Student: The target is the SUKH-4 immunity protein from Paenibacillus.

Target sequence: MDFDIKEIIKYYGEDVWQYKLNDLLNVGISRENANFISSSGLPKVFSDFIFFEFEKFEKITFKNTNIIKIGQFSFGEHGLFLKENEDELFASSSYHEPEIYIMNKNIETFFLFHLIKNKIAINMIERNKFNSFDYALELKKVYNENDYVAMEDQEGYWSHLVEDYETGL

Starting minibinder: MERGVDFLIDALRARIEKRGLKASHLFKFAAARYIKANFPEELHETLLRIFERRKRELIEEFKRR

The predicted pose of the binder on its target:
């Protein structure tokens, strides 16, 4: 099954923030992430997440590095961050150790994972073969193939998502 | 209806017993997805409220151990 990241825009919904490449580079976002964000935009509300318009991006000093808060989880406790001039997308949680942990190797694979989730589910449902356990196994396989870094952390977002389905949730 | 919430609480308990309270940090999303997938829409708010109360009770139980 092939996954075309350009299809993700179909899932963004009606409210999409647009960004200028130079603004993103000037605030310290890596070229890889800035190219993706400026070409695709970011959805205002997406899955469990909220993304900010550029004027609300917040640059924060954390452990002698700068991080840029670009969004948050919908319930407002956890932030989404990009480290200055680095590709990885990070999330925060007071229950995670360390409190800031890697979500994905870059923001593109964050969106790719959502596309993967949706397309695999639709395919299994259309074949009348959906079950939570097989879905989790396929997600785990494809996620590891596309962003191993995101899957290394047992307490990370995607590992919990897979575990939810593995346990019949 | 209560059986659906029982399943969620049992699953959360098993994770906390295995990995500690840190394993609970994203379970709200799992519960919301499960309830949306398995129950009629008119029950969603009530089941989520019951789940959140029982989740708090479960977490307090582990803090007292």
């Amino acid at each position: 099954m092939d996954f075309d990241i350009k299809e993700i825009i179909k899932y963004y919904g009606e409210d999409v923030w647009q960004y200028k490449l130079n603004d993103l580079l000037n605030v310290g976002i890596s070229r890889e992430n800035a190219n993706f964000i400026s070409s695709s935009g970011l959805p205002k509300v997406f899955s469990d997440f909220i993304f900010f318009e550029f004027e609300k991006f917040e640059k924060i000093t954390f452990k002698n590095t700068n991080i840029i808060k670009i969004g948050q989880f919908s319930f407002g406790e956890h932030g989404l961050f990009l480290k200055e001039n680095e590709d990885e997308l990070f999330a925060s949680s007071s229950y995670h150790e360390p409190e800031i942990y890697i979500m994905n190797k870059n923001i593109e694979t964050f969106f790719l994972f959502h596309l993967i989730k949706n397309k695999i589910a639709i395919n299994m449902i259309e074949r009348n073969k959906f079950n939570s356990f097989d879905y989790a196994l396929e997600l785990k396989k494809v996620y590891n193939e596309n962003d191993y870094v995101a899957m290394e952390d047992q307490e990370g977002y995607w590992s919990h998502l897979v575990e939810d389905y593995e346990t019949g949730l | 209806m209560e059986r659906g919430v029982d399943f969620l609480i049992d699953a959360l308990r098993a994770r906390i017993e295995k990995r500690g309270l840190k394993a609970s940090h994203l379970f709200k999303f799992a519960a919301a997805r499960y309830i949306k997938a398995n129950f009629p829409e008119e029950l969603h708010e009530t089941l989520l409220r019951i789940f959140e109360r029982r989740k708090r009770e479960l977490i307090e139980e582990f803090k007292r151990r």

Tutor: All structures and verdicts on binding here are computed, and none has been checked by experiment.

Student: What does L43E do? The binder's Leu43, in helix 3, has no lasting contact with the target.

Tutor: It is predicted to be advantageous, and this mutant becomes the incumbent. Glu43 also stays clear of the target. Elsewhere, binder Lys28 gains a hydrogen bond to the backbone of target Phe75, while binder Arg19 loses its packing on target Glu155. Any benefit is probably indirect.

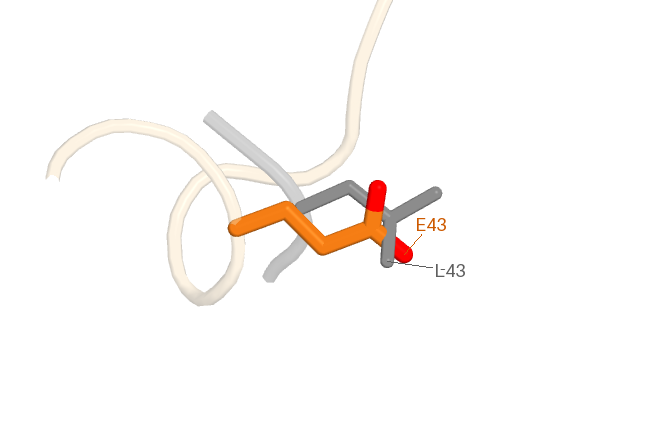
L43E, with no target residue near enough to draw; close-ups show old side chains in gray, new ones in orange and target residues in blue. Throughout, dashed lines are the polar contacts of just the one model drawn; the text counts only contacts that most of the models share.

Student: And R19L+F27Y? In helix 1, Arg19 packs against the target's Gln154 and forms salt bridges with Glu155 and Glu163. In helix 2, Phe27 rests on target Leu169.

Tutor: The pair is predicted to be severely damaging, leaving no reliable binding arrangement. Leucine cannot form salt bridges and tyrosine adds a hydroxyl at a nonpolar contact, so either could be responsible.

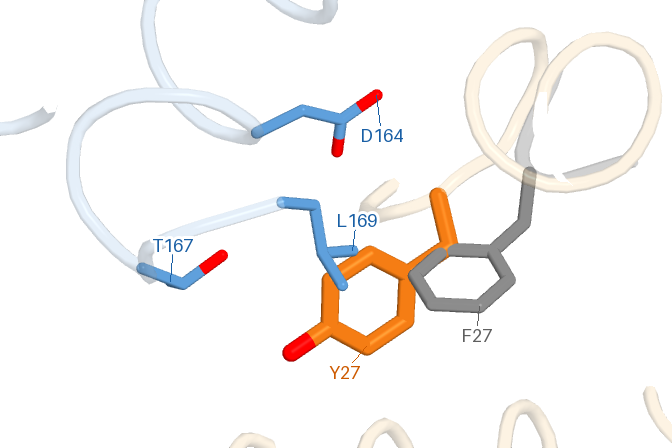
F27Y beside target Asp164, Thr167 and Leu169.

Student: What about A23K+H25Y+L26A, in helix 2? Ala23 grazes target Glu155 and His160. His25 hydrogen-bonds to target Ser93 and the Glu155 backbone, and packs among Ser93, Tyr95, His96 and Tyr101. Leu26 lies against target Phe73, Tyr157 and His160.

Tutor: This is predicted to be heavily damaging, with no trustworthy placement of the binder. Lysine and tyrosine may crowd the site while alanine gives up hydrophobic packing, but their effects cannot be separated.

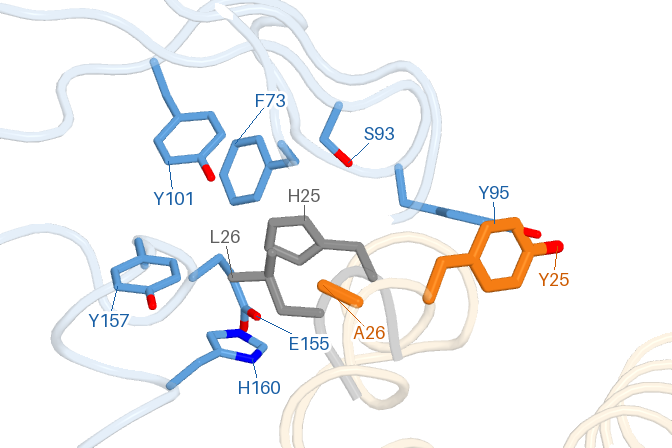
H25Y and L26A, overlaid on the earlier pose, near target Phe73, Ser93, Tyr101 and Tyr157.

Student: How does R19M+A23P fare? It replaces the salt-bridging arginine and the lightly touching alanine.

Tutor: It too is predicted to be very damaging, and the docking becomes uncertain. Methionine has reach but no charge, and proline could disturb helix 2.

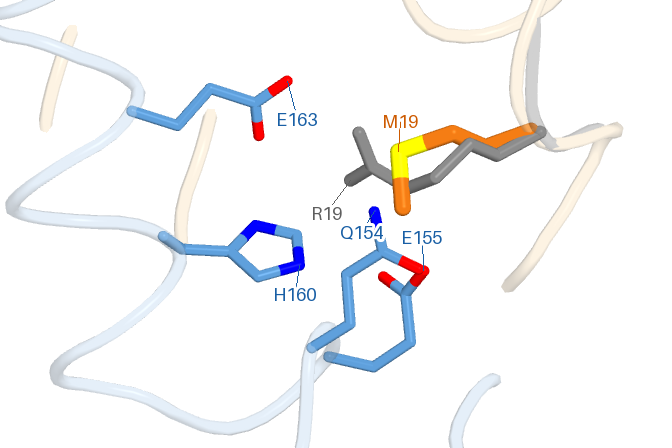
R19M, overlaid on the earlier pose, near target Gln154, Glu155 and Glu163.

Student: A23L+L26T changes that alanine along with the leucine on the target's aromatic rings. What happens?

Tutor: The combination is predicted to be strongly damaging, and no dependable complex emerges. Leucine may be too large at 23, while threonine is shorter, more polar and less suited to a helix than Leu26.

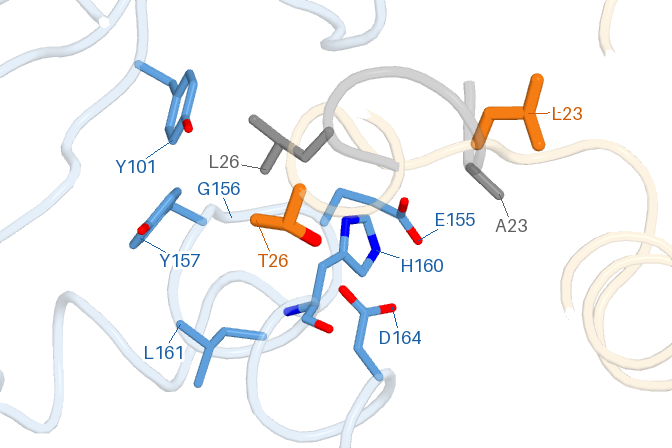
A23L and L26T near target Glu155, Tyr157 and His160.

Student: And L8I+A11V+F29L? Leu8 and Ala11, in helix 1, only brush target Leu169. Phe29, in helix 2, packs against target Asp48, Phe73 and Phe75.

Tutor: Together they are predicted to be advantageous, and all three enter the incumbent. Ile8 remains marginal, Val11 packs properly on Leu169, and Leu29 adds target Tyr157 to the old contacts. Binder Arg15 also gains a hydrogen bond to the backbone of target Glu163. A closer hydrophobic fit is plausible, though no single replacement can take the credit.

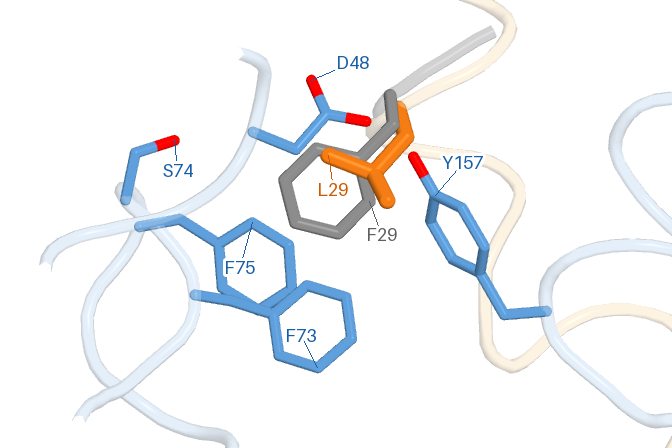
F29L among target Asp48, Phe73, Phe75 and Tyr157.

Student: What of K22I+A23F? Lys22 lies along target Glu155, which Ala23 just reaches.

Tutor: This mutant is predicted to be highly damaging and has no convincing pose. It removes a positive charge beside a glutamate and adds a bulky ring, and either might spoil the fit.

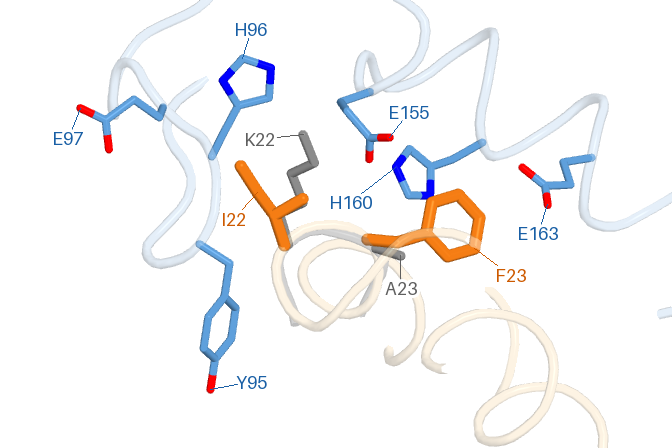
K22I and A23F near target Tyr95, Glu155 and His160.

Student: How about H25S+A30N? His25 hydrogen-bonds among the target's rings, and Ala30 sits against target Asp164.

Tutor: These are predicted to be severely damaging, and the binder cannot be placed with confidence. Serine is probably too short to reproduce the histidine's contacts, and asparagine may crowd Asp164.

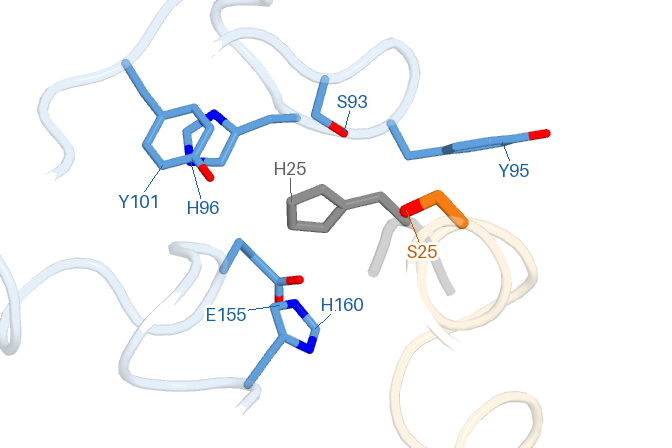
H25S near target Ser93, Tyr95, Tyr101 and Glu155.

Student: And F7T+Y34R+K63L? Phe7 covers target Gly168 and Leu169, Tyr34 also packs on Leu169, and Lys63 in helix 3 skims target Tyr95.

Tutor: The set is predicted to be damaging, though less drastically. Thr7 and Leu63 make no persistent contact, and Arg34 hydrogen-bonds to the Gly168 backbone. That bond may be poor compensation for the aromatic cover lost from Leu169.

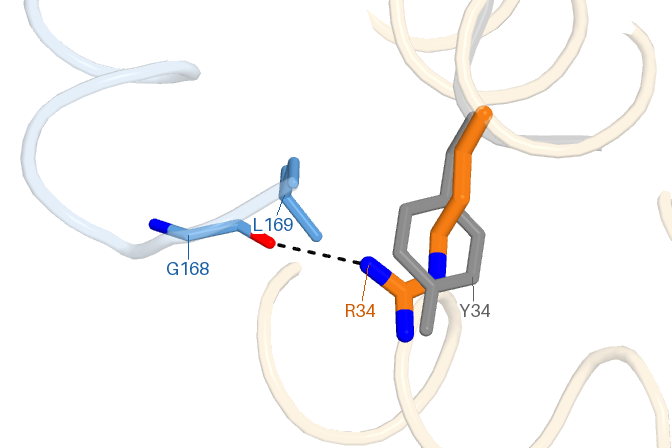
Y34R beside target Gly168 and Leu169.

Student: What does R15V+L29M do? Arg15 packs and forms salt bridges with target Glu163 and Asp164, and hydrogen-bonds to Thr167 and the Glu163 backbone. Leu29 meets target Asp48, Phe73, Phe75 and Tyr157.

Tutor: It is predicted to be very damaging, with no well-defined complex. Methionine is a fairly conservative replacement, so I suspect the loss of the arginine's polar network, but this pair cannot establish that.

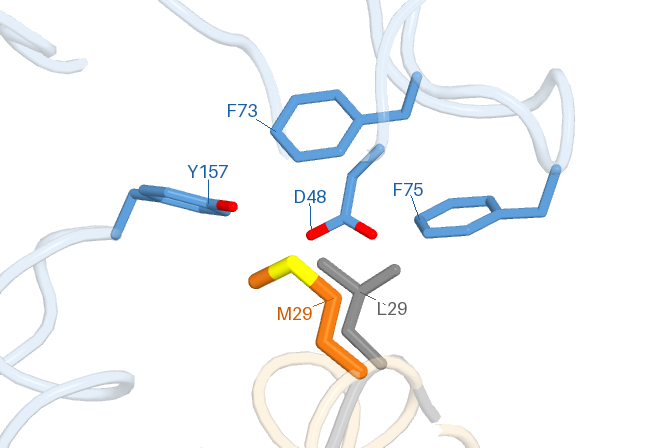
L29M, overlaid on the earlier pose, near target Asp48, Phe73, Phe75 and Tyr157.

Student: And V11R+H25R? Val11 packs on target Leu169, and His25 occupies the site around target Ser93.

Tutor: This pair is predicted to be damaging. Arg11 keeps the Leu169 contact and hydrogen-bonds to the backbone of target Thr167. Arg25 gains salt bridges with target Glu99 and Asp153 and keeps the Glu155 backbone bond, but loses the Ser93 hydrogen bond and the packing on Tyr95 and His96. Binder Arg15 also loses its backbone bond, and Ala30 its Asp164 contact. The new charges apparently do not repay the altered fit.

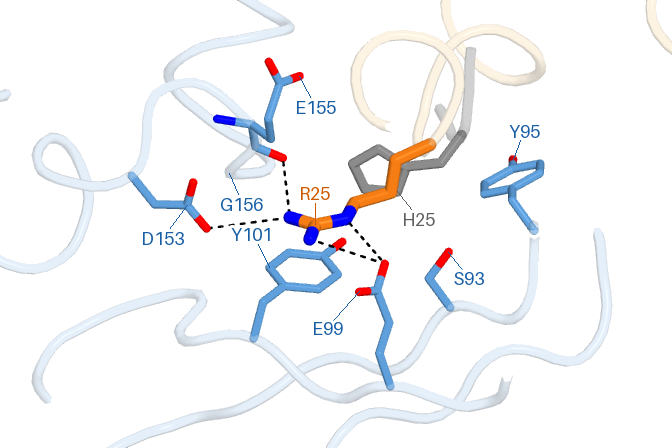
H25R near target Ser93, Glu99, Tyr101 and Asp153.

Student: What does R19N do alone, where the arginine meets target Gln154, Glu155 and Glu163?

Tutor: By itself it is predicted to be strongly damaging. Asn19 loses steady contact with the target, although binder His25 picks up target His160. This position seems to need both length and positive charge, which also fits the leucine and methionine mutants.

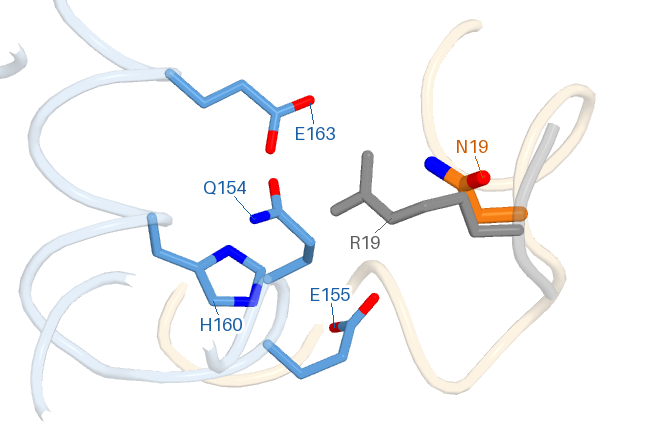
R19N near target Gln154, Glu155 and Glu163.

Student: And R19M+H25N, replacing both that arginine and the histidine bonded to target Ser93?

Tutor: They are predicted to be heavily damaging, leaving the binder's position unresolved. Asparagine can hydrogen-bond but has no ring to pack, and losing the charge at 19 might be enough on its own.

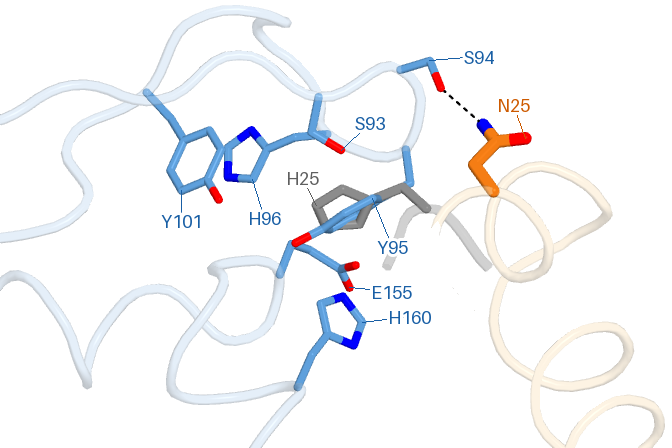
H25N near target Ser93, Tyr95, His96 and Tyr101.

Student: What if H25R alone replaces the histidine beside target Ser93, Tyr95 and His96?

Tutor: That is predicted to be severely damaging. Arg25 makes the same exchange of contacts as before, while binder Phe7 leaves target Gly168 and Ala30 leaves Asp164. The compact histidine ring probably fits in a way that salt bridges cannot replace. Since V11R+H25R suffers less, Arg11 appears to soften the loss.

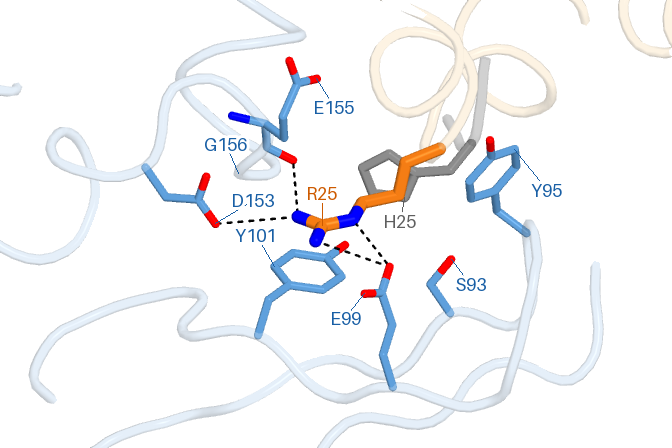
H25R near target Tyr95, Glu99, Asp153 and Glu155.

Student: How does K28D+R33M turn out? Lys28 packs on target Phe75, and Arg33 forms salt bridges with target Asp48 and Asp164.

Tutor: It is predicted to be highly damaging, and no credible docking remains. Methionine cannot pair with those aspartates, and Asp28 puts a short, negative side chain near an acidic surface. Both may contribute.

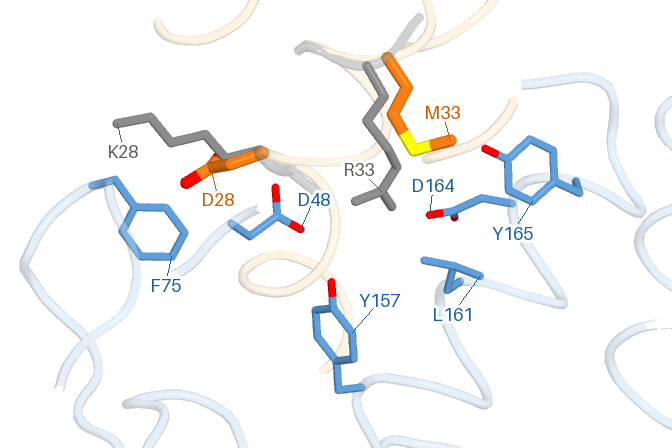
K28D and R33M, overlaid on the earlier pose, near target Asp48, Phe75 and Asp164.

Student: And G4P+V11I? Gly4, early in helix 1, makes no regular target contact, while Val11 rests on target Leu169.

Tutor: This mutant is predicted to be advantageous and takes over as the incumbent. Pro4 stays off the target, and Ile11 reaches Thr167 as well as Leu169. Binder Arg19 regains packing on target Glu155 and Arg33 gains Leu161, while Phe7 loses Gly168 and Ala30 loses Asp164. Isoleucine may fill the space better, or proline may steady the start of the helix.

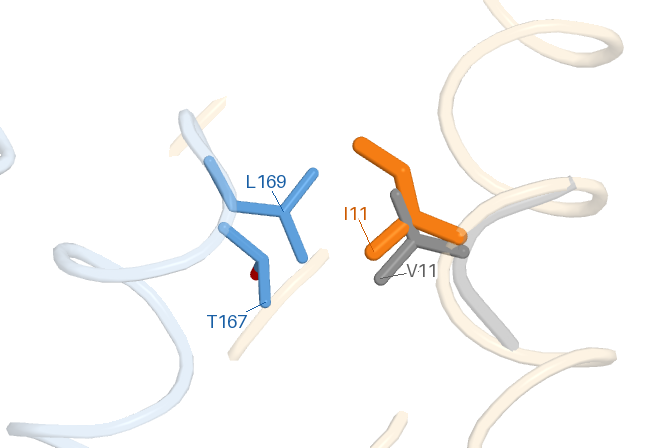
V11I beside target Thr167 and Leu169.

Student: What about A23D, at the alanine that grazes target Glu155 and His160?

Tutor: It is predicted to be very damaging. Asp23 hydrogen-bonds to target Ser93, but the interface rearranges. Binder His25 trades target Tyr95 and His96 for Phe73 and His78, Arg19 loses its Gln154 packing, and Phe27 meets His160. Extra bulk, perhaps worsened by repulsion from Glu155, may displace the binder. That would fit the other mutants at 23, although each carries additional replacements.

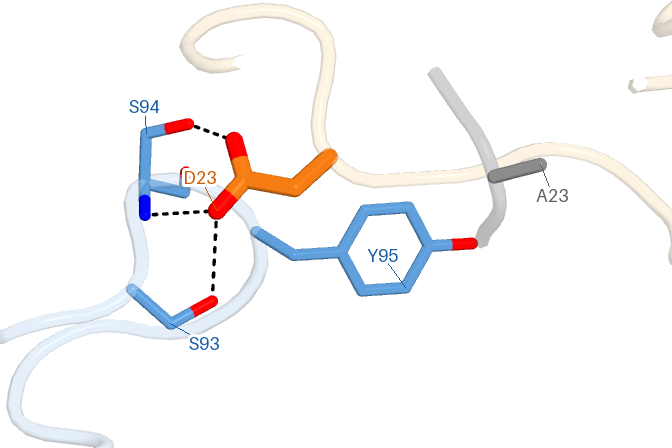
A23D, with the old binder overlaid on the new pose, near target Ser93, Ser94 and Tyr95.

Student: And R15D, at the arginine engaging target Glu163, Asp164 and Thr167?

Tutor: The charge reversal is predicted to be severely damaging, with no reliable pose. A short carboxylate would lose the salt bridges and probably repel the acidic partners. Valine's showing at this position is also consistent with a need for arginine's charge and reach.

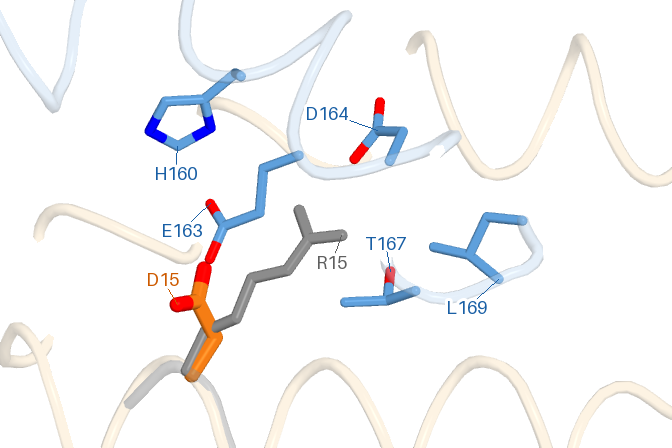
R15D, overlaid on the earlier pose, near target Glu163, Asp164 and Thr167.

Student: Which design is best overall?

Tutor: The incumbent carrying G4P+L8I+A11I+F29L+L43E relative to the start. It is predicted to be far better than the starting design, with a confidently modelled interface.

Its sequence: MERPVDFIIDILRARIEKRGLKASHLFKLAAARYIKANFPEEEHETLLRIFERRKRELIEEFKRR

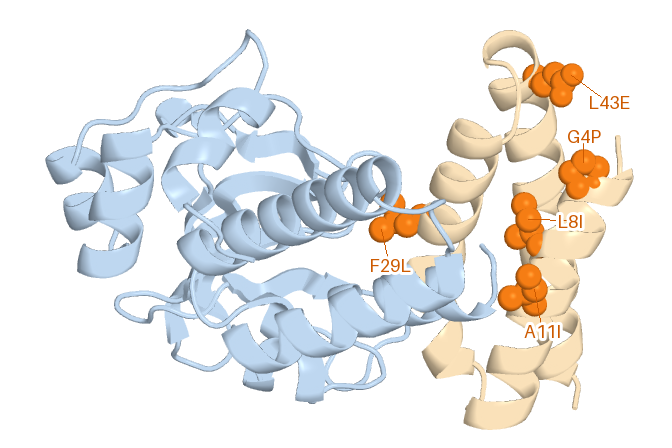
The final complex, with the target pale blue, the binder pale orange and side chains that differ from the start as orange spheres.

Student: So what does this target want from a binder?

Tutor: The predictions favor long, positive side chains facing its acidic residues: binder Arg15 at Glu163 and Asp164, and Arg19 at Glu155 and Glu163. Arg33 at Asp48 and Asp164 fits that pattern, though it is never changed alone. They also favor histidine at binder position 25, combining hydrogen bonds with ring packing around target Ser93, and a small alanine at 23.

Hydrophobic packing completes the modelled interface, on evidence from combined replacements. Binder Leu26 meets target Tyr157 and His160, Leu29 meets Phe73, Phe75 and Tyr157, and Ile11 and Tyr34 cover Leu169. The predictions argue against neutralizing or reversing the arginines, enlarging Ala23, stripping the cover from target Leu169, or trading His25's fit for extra salt bridges.